# Binding a strand edge and its greasy flank

An exposed β-strand edge offers backbone hydrogen bonds, but water satisfies those well already, so a binder also has to bury something. On this target, a bacterial protein with a putative restriction endonuclease domain, the edge runs between a hydrophobic patch and a partly charged helical surface. Our 67-residue minibinder starts with its first strand along the edge, its helix on the patch, and its second strand and the following loop against the helical surface.

Target: MHRLSPCGSLRPGCGREMGAVRDTMEFIQGAPVFAVEVRSKSNYGPAAEGAMAAKRVDYFAAGTQVVWDVDLLGADVVRVHRASDPDRPRGYRRGERAEAEPALPGWSMPVDELFP

Starting binder: MIDSIQLIGDNLAPGILLAIIKLFNSFIFDELELIDVKPLKYKGKDYTEYTYEDKDGNTFRLILEED

Backbone model:
């Protein structure tokens, strides 16, 4: 296993961490500021909701500020979960603009742009 | 500087995925370039991580579950 040398990037190894990768989510070393999770047909039902919520806990524990739950088949197409209040998402529908505050300050995009 | 944005979905149709990437490229990033591709594991599942970088040094990570 080789150390990654660069500082100023979010790659693993900056600051010379020698410990094991955290066992809850390997790809969240260098956690994104903003994560987007797009649902597929296997992501429905109480078990799937629990698994997606657990993944959001992992994102927020790693330092992610905002997670979108994108449900292209639902009425609330985008649910915005924030690290500051992760169990109270804000839903956005077609015809509305979804935001990623505070991860992307002042940014938004039309929900309708998620549909081809 | 945006450190990273991830898009994760399993079993997405490729056309929908490309449309979503193009939209994020239009609204957040400027001229994304693919700079890395790596395998990843999360809770026993295999993923492929695609890392893109734009002209301003912002990164976008696309993480797709392998079939």
């Amino acid at each position: 296993m080789h150390r990654l040398s660069p500082c100023g990037s979010l790659r693993p190894g900056c600051g010379r961490e020698m410990g094991a990768v955290r066992d809850t989510m390997e790809f969240i070393q260098g956690a994104p500021v903003f994560a987007v999770e797009v649902r597929s047909k296997s992501n429905y039902g109480p078990a799937a909701e629990g698994a997606m919520a657990a993944k959001r806990v992992d994102y927020f524990a790693a330092g992610t500020q905002v997670v979108w739950d994108v449900d292209l088949l639902g009425a609330d197409v985008v649910r915005v979960h924030r690290a500051s209040d992760p169990d109270r998402p804000r839903g956005y529908r077609r015809g509305e603009r979804a935001e990623a505050e505070p991860a992307l300050p002042g940014w938004s995009m039309p929900v309708d742009e998620l549909f081809p | 500087m945006i450190d990273s944005i991830q898009l994760i979905g399993d079993n997405l149709a490729p056309g929908i995925l490309l449309a979503i990437i193009k939209l994020f490229n239009s609204f957040i990033f400027d001229e994304l370039e693919l700079i890395d591709v790596k395998p990843l594991k999360y809770k026993g599942k295999d993923y492929t991580e695609y890392t893109y970088e734009d002209k301003d040094g912002n990164t976008f990570r696309l993480i797709l579950e392998e079939d």

All structures and binding outcomes here are computed, not measured. Target residues are always identified as such; the rest are the binder's.

## 1. Tyr42 to Lys

Tyr42, on the second strand, lies against target Phe27 and Lys55 and hydrogen-bonds to target Asp58. Looking at lysine here, the predicted verdict is unfavorable. The variant finds no reliable placement. Lysine could pair with the aspartate, but probably cannot replace the ring's packing.

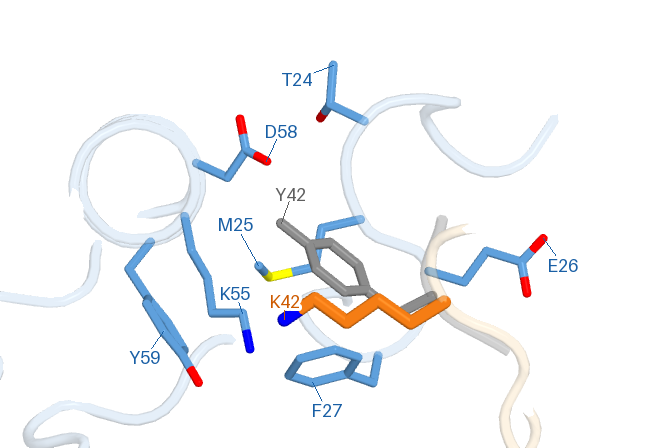
Tyr42 to Lys, overlaid on the earlier pose near target Phe27, Lys55 and Asp58, with the old side chain gray, the new orange and target residues blue. These views use one predicted model apiece and draw its polar contacts as dashes; the description keeps to bonds found in a majority of the models.

## 2. Gln6 to Asn, Lys43 to Tyr

Gln6, in the first strand, touches target Pro32 and pairs with the backbone of target Phe34 and Val36. Lys43, in the loop, salt-bridges to target Asp58. Bottom line on the pair: improved predicted binding, and this becomes the current lead.

As the binder shifts, Asn6 keeps those contacts and adds target Ala35. Tyr43 hydrogen-bonds to target Asp58 and Thr24 and rests on target Thr24, Ile28 and Lys55. Burying a ring while retaining a polar bond looks useful, though either swap could be responsible.

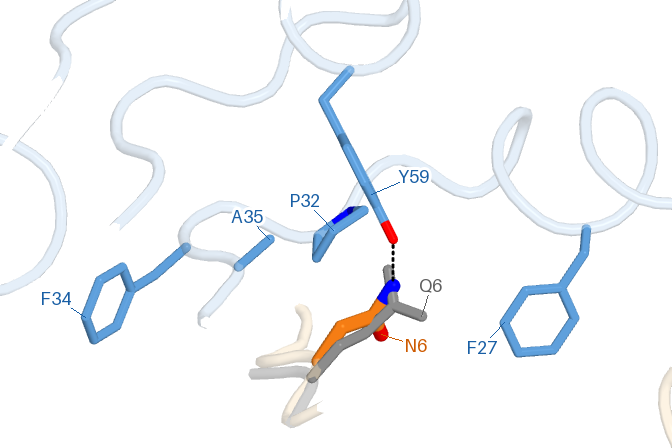
Gln6 to Asn, with target Pro32, Phe34, Ala35 and Tyr59.

## 3. Tyr43 to Gln, Arg61 to Ala

Tyr43 holds the contacts just described, and Arg61, on the fourth strand, leans on target Phe27. With these swaps, modelled binding comes out weaker than for the current lead. Gln43 only grazes target Asp23, and Ala61 has no lasting partner. Lost packing at either site could explain it.

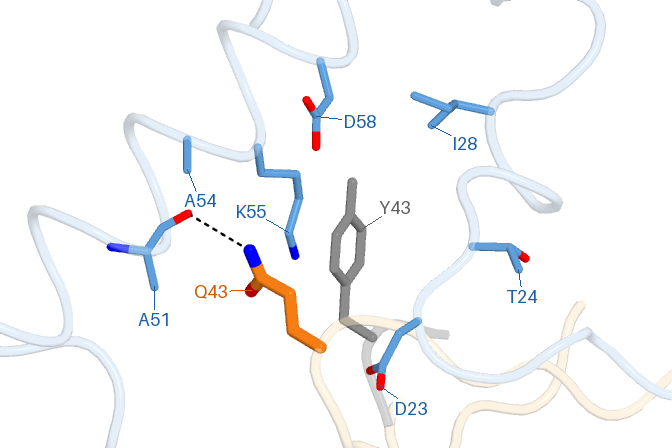
Tyr43 to Gln, with target Asp23, Thr24, Lys55 and Asp58.

## 4. Ile5 to Leu, Arg61 to Lys

Ile5 sits against target Phe34 and Leu104, and Arg61 against target Phe27. What follows from changing both is severe predicted impairment, with no trustworthy pose. The swaps look conservative, but leucine gives up the β-branching that suits a strand, and lysine the flat guanidinium that suits an aromatic neighbor. Either might matter.

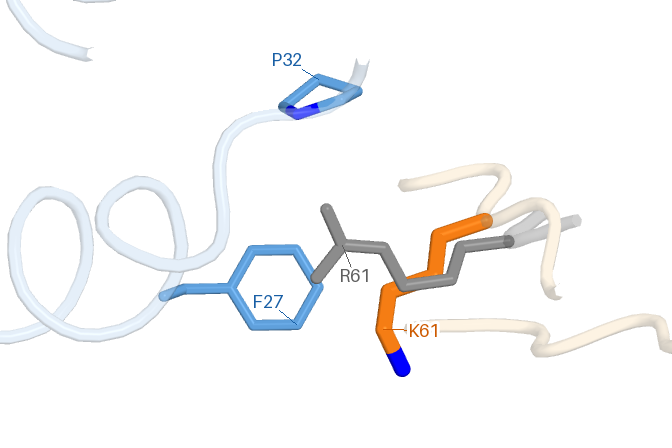
Arg61 to Lys, overlaid on the earlier pose beside target Phe27 and Pro32.

## 5. Lys22 to Glu

From the helix, Lys22 hydrogen-bonds to the backbone of target Glu113 and Phe115 and touches target Leu114. The computed verdict on reversing its charge is unfavorable. The binder moves and Glu22 holds no steady contact, presumably because a carboxylate cannot donate to carbonyl oxygens and is repelled by the target's glutamate.

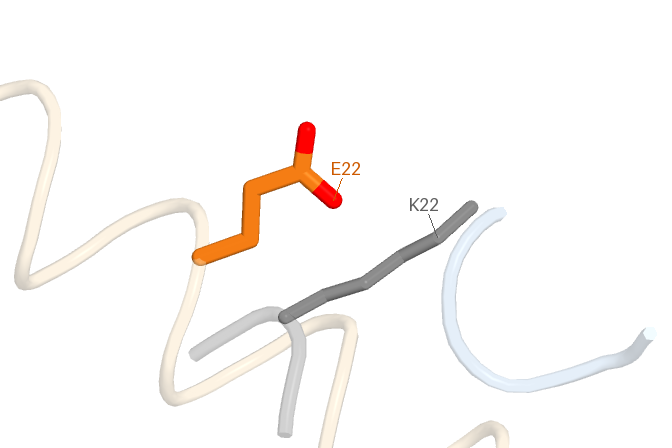
Lys22 to Glu, with the old binder overlaid on the new pose and no target residue near enough to draw.

## 6. Asp10 to Thr, Lys45 to Tyr

Asp10, in a loop, brushes target Ser40, while Lys45, on the third strand, brushes target Ser42. Bottom line: much poorer predicted binding, and no dependable pose. Such faint contacts do not explain so large a loss.

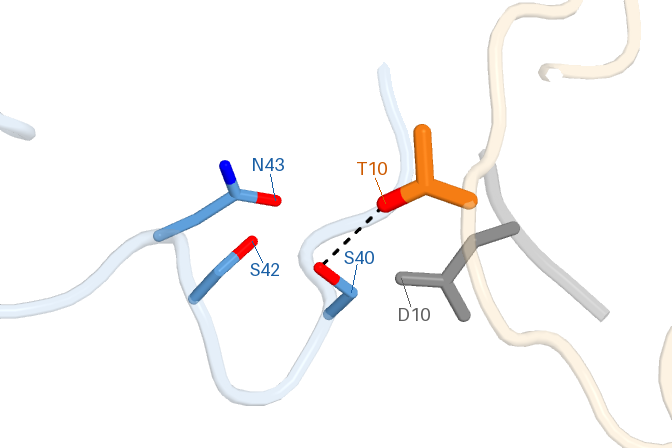
Asp10 to Thr, with target Ser40, Ser42 and Asn43.

## 7. Ile5 to Val, Leu7 to Ser

Ile5 covers target Phe34 and Leu104, and Leu7 covers target Val36. With both shortened, binding is predicted to be far weaker than for the current lead. The complex cannot be placed with confidence. Together the swaps probably strip away hydrophobic cover that supports the strand pairing.

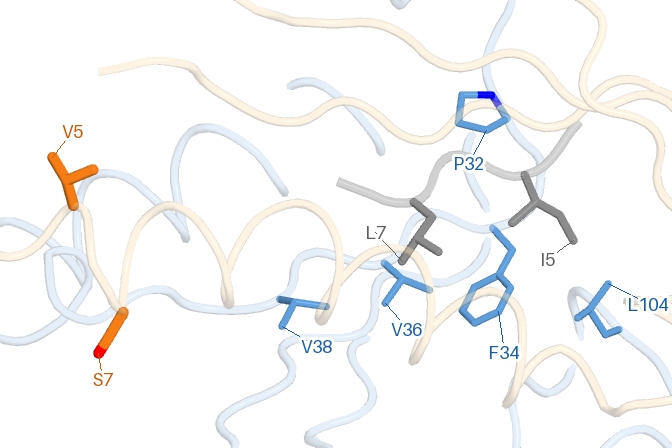
Ile5 to Val and Leu7 to Ser, overlaid on the earlier pose with target Phe34, Val36 and Leu104.

## 8. Ser4 to Gly

Ser4, early in the first strand, touches target Pro32 and pairs with the backbone of target Val33. Removing its side chain brings a predicted enhancement, and the variant takes over as the current lead. Gly4 keeps the Val33 bond and also pairs with target Phe34. Glycine usually suits strands poorly, but here its freedom may let the backbone settle against the edge.

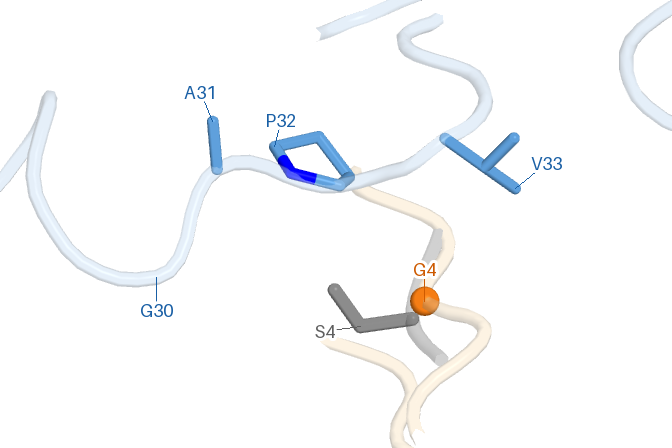
Ser4 to Gly, with target Ala31, Pro32 and Val33.

## 9. Phe27 to Trp, Lys38 to Met

The binder's Phe27, on the helix, nestles among target Phe34, Leu104 and Trp107; Lys38, on the second strand, has no regular partner. Looking at this pair, the modelled verdict is strongly unfavorable. Trp27 merely skims target Trp107 and nearby residues, Met38 meets target Arg22, and the helix contacts rearrange. The indole may be too large for the pocket, though it is not tested alone.

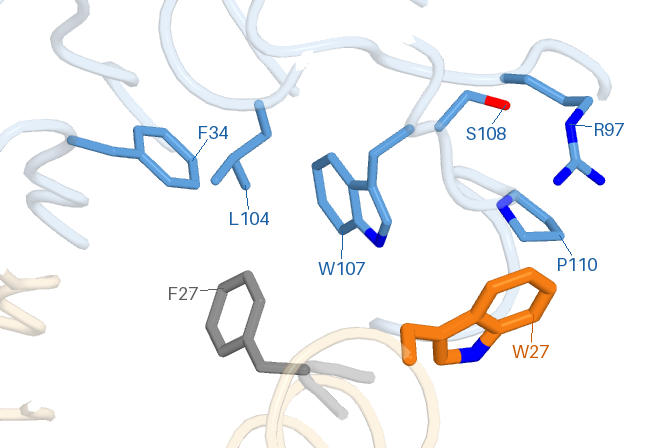
Phe27 to Trp, with target Phe34, Leu104, Trp107 and Pro110.

## 10. Ile5 to Ala, Tyr43 to Glu

Ile5 still rests on target Phe34 and Leu104, and Tyr43 hydrogen-bonds to target Asp58. Bottom line: far poorer computed binding, without a credible pose. Alanine would leave a hydrophobic gap, and glutamate would put acid beside acid. Every Ile5 replacement so far fares badly, but always alongside another swap.

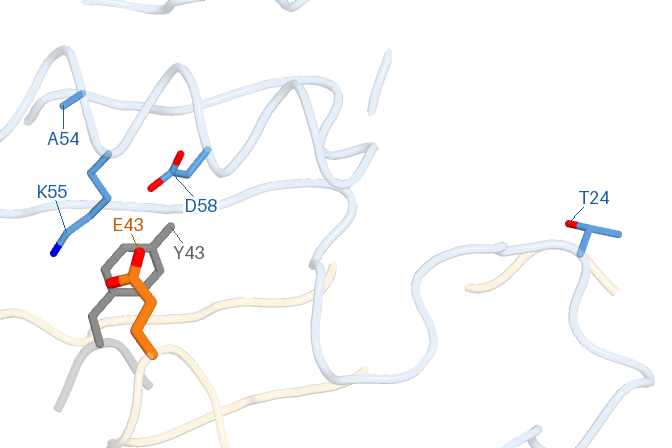
Tyr43 to Glu, with target Thr24, Ala54, Lys55 and Asp58.

## 11. Leu7 to Tyr, Tyr47 to Ser

Leu7 lies on target Val36, while Tyr47, on the third strand, makes no sustained target contact. With these swaps, expected binding falls far below the current lead's. Tyr7 meets target Val38 instead, Ser47 stays unengaged, and Ala19 leaves target Leu72. The new ring may crowd the interface, or losing Tyr47 may unsettle the binder's fold.

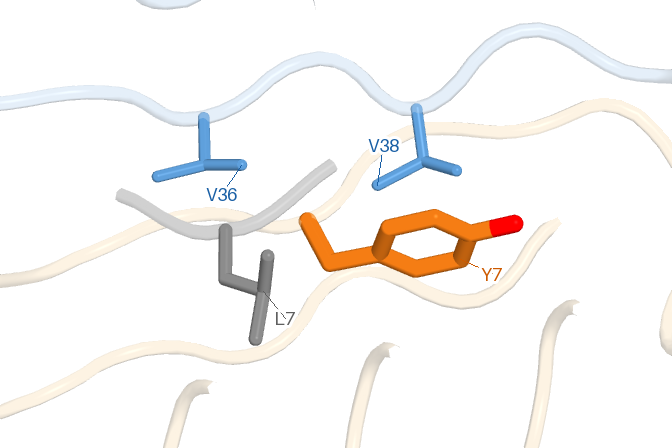
Leu7 to Tyr, with target Val36 and Val38.

## 12. Lys45 to Leu, Ile63 to Gly

Lys45 lightly touches target Ser42 and Asn43; Ile63, on the fourth strand, has no persistent contact. Changing both has essentially no net effect on predicted binding, and the current lead stays. Neither new residue engages the target. The shifted pose brings Asn6 and Ile8 onto target Phe27 but costs Lys22 its bond to target Phe115, changes that may cancel.

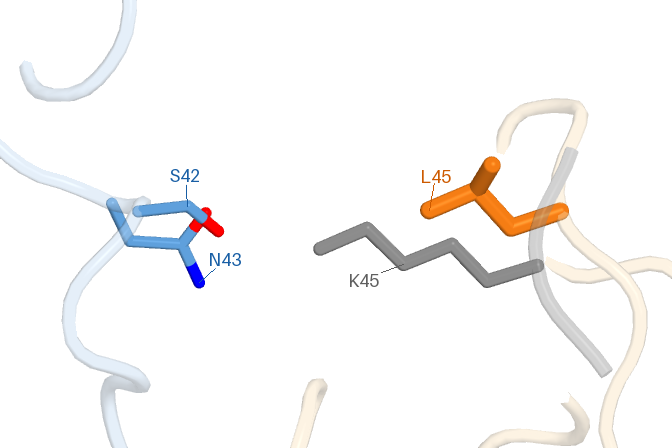
Lys45 to Leu, with target Ser42 and Asn43.

## 13. Leu18 to Lys

Leu18, on the helix, sits against target Pro116. For lysine, the predicted verdict is unfavorable. Lys18 finds no stable partner, Ala19 loses target Leu72, and Lys22 loses target Phe115. A nonpolar contact with the proline ring seems to steady this stretch of helix.

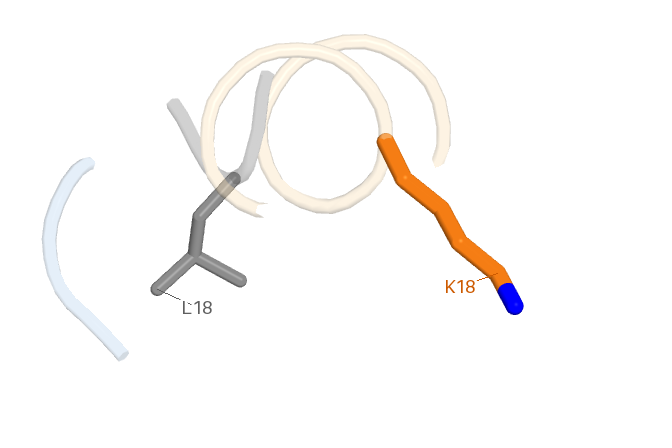
Leu18 to Lys, with the old binder overlaid on the new pose and no target residue within drawing range.

## 14. Asp3 to Tyr

Asp3, just before the first strand, scarcely reaches target Val33. Bottom line on tyrosine: improved modelled binding, making this the current lead. The pose adjusts and Tyr3 lies across target Val33 and Leu104. An aromatic ring plausibly suits that greasy surface better than a carboxylate does.

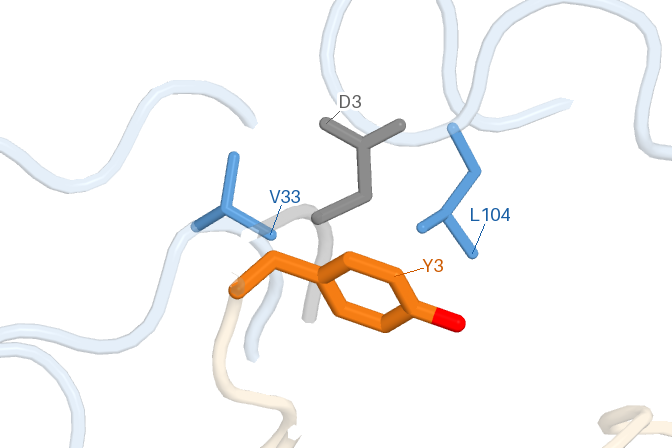
Asp3 to Tyr, with target Val33 and Leu104.

## 15. Leu18 to Ile, Ile28 to Leu

Leu18 contacts target Pro116, while Ile28, just past the helix, has no consistent target contact. With the isomers exchanged, predicted binding comes out stronger, and the variant becomes the current lead. Ile18 keeps the proline contact and Leu28 remains unengaged. The pose shifts, but the contacts do not explain the gain or assign it to either swap.

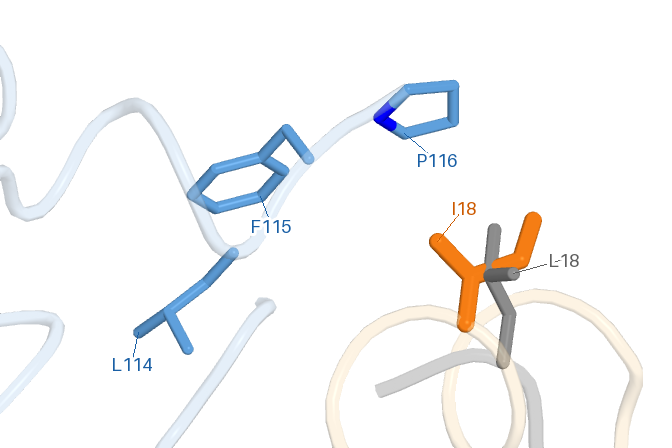
Leu18 to Ile, with target Leu114, Phe115 and Pro116.

## 16. Ile8 to Val, Ala19 to Ile

Ile8 pairs with the backbone of target Val36 and Val38 and touches target Glu37. Ala19, on the helix, tucks against target Leu72 and Leu114. What follows from these swaps is impaired computed binding. Val8 preserves its contacts, whereas Ile19 only grazes target Leu114, and Lys22 loses its bond to target Glu113. Extra bulk at 19 may push the helix away, though Val8 could contribute.

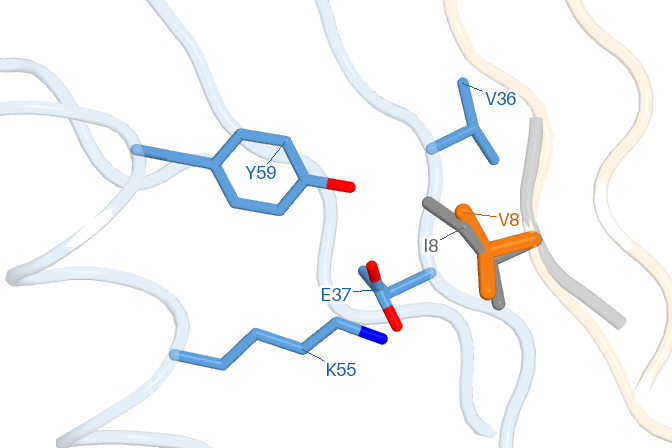
Ile8 to Val, with target Val36, Glu37, Lys55 and Tyr59.

## 17. Gly4 to Ser

Gly4 now pairs with the backbone of target Val33. Looking at serine's return, the predicted verdict is unfavorable. Ser4 keeps that bond, but Asn6 loses a hydrogen bond to target Tyr59, and Tyr43 leaves target Ala54. As in variant 8, glycine seems to help by letting the whole strand seat well.

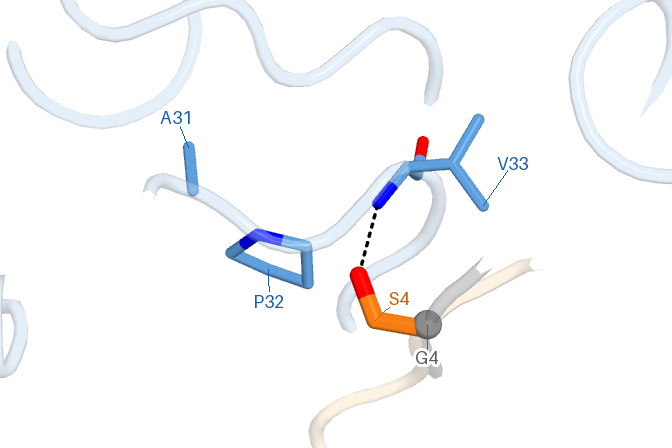
Gly4 to Ser, with target Ala31, Pro32 and Val33.

## What this target wants

The best design is variant 15, carrying Tyr3, Gly4, Asn6, Ile18, Leu28 and Tyr43. It is predicted to bind far better than the starting design, with a confidently modelled interface.

Final binder: MIYGINLIGDNLAPGILIAIIKLFNSFLFDELELIDVKPLKYYGKDYTEYTYEDKDGNTFRLILEED

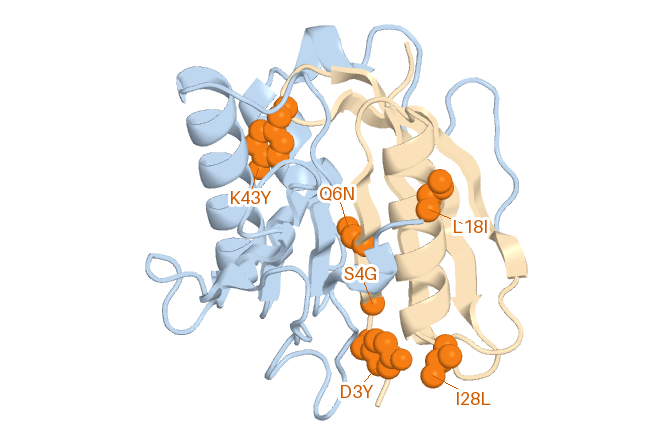
The final complex, with the target pale blue, the binder pale orange and side chains that differ from the start as orange spheres.

The predictions favor a strand whose positions 4, 6 and 8 pair with the target backbone from Val33 to Val38. Glycine beats serine at 4, and tyrosine beats aspartate at 3. Ile5 and Leu7 supply aliphatic cover for target Phe34, Val36 and Leu104, and Asn6 reaches target Tyr59.

On the helix, they favor a nonpolar residue at 18, a small one at 19, lysine at 22 for the target's carbonyls, and Phe27 in the pocket beside target Trp107. Leu23, never varied, lies on target Trp68, Met109 and Leu114. On the other flank, tyrosines at 42 and 43 cover target Lys55, with Tyr43 bonding to target Asp58.

The single swaps argue against lysine at 18 or 42 and glutamate at 22. Less certainly, since the evidence comes from paired swaps, the predictions disfavor replacing Ile5, Leu7 or Tyr43 and adding bulk at 19 or 27.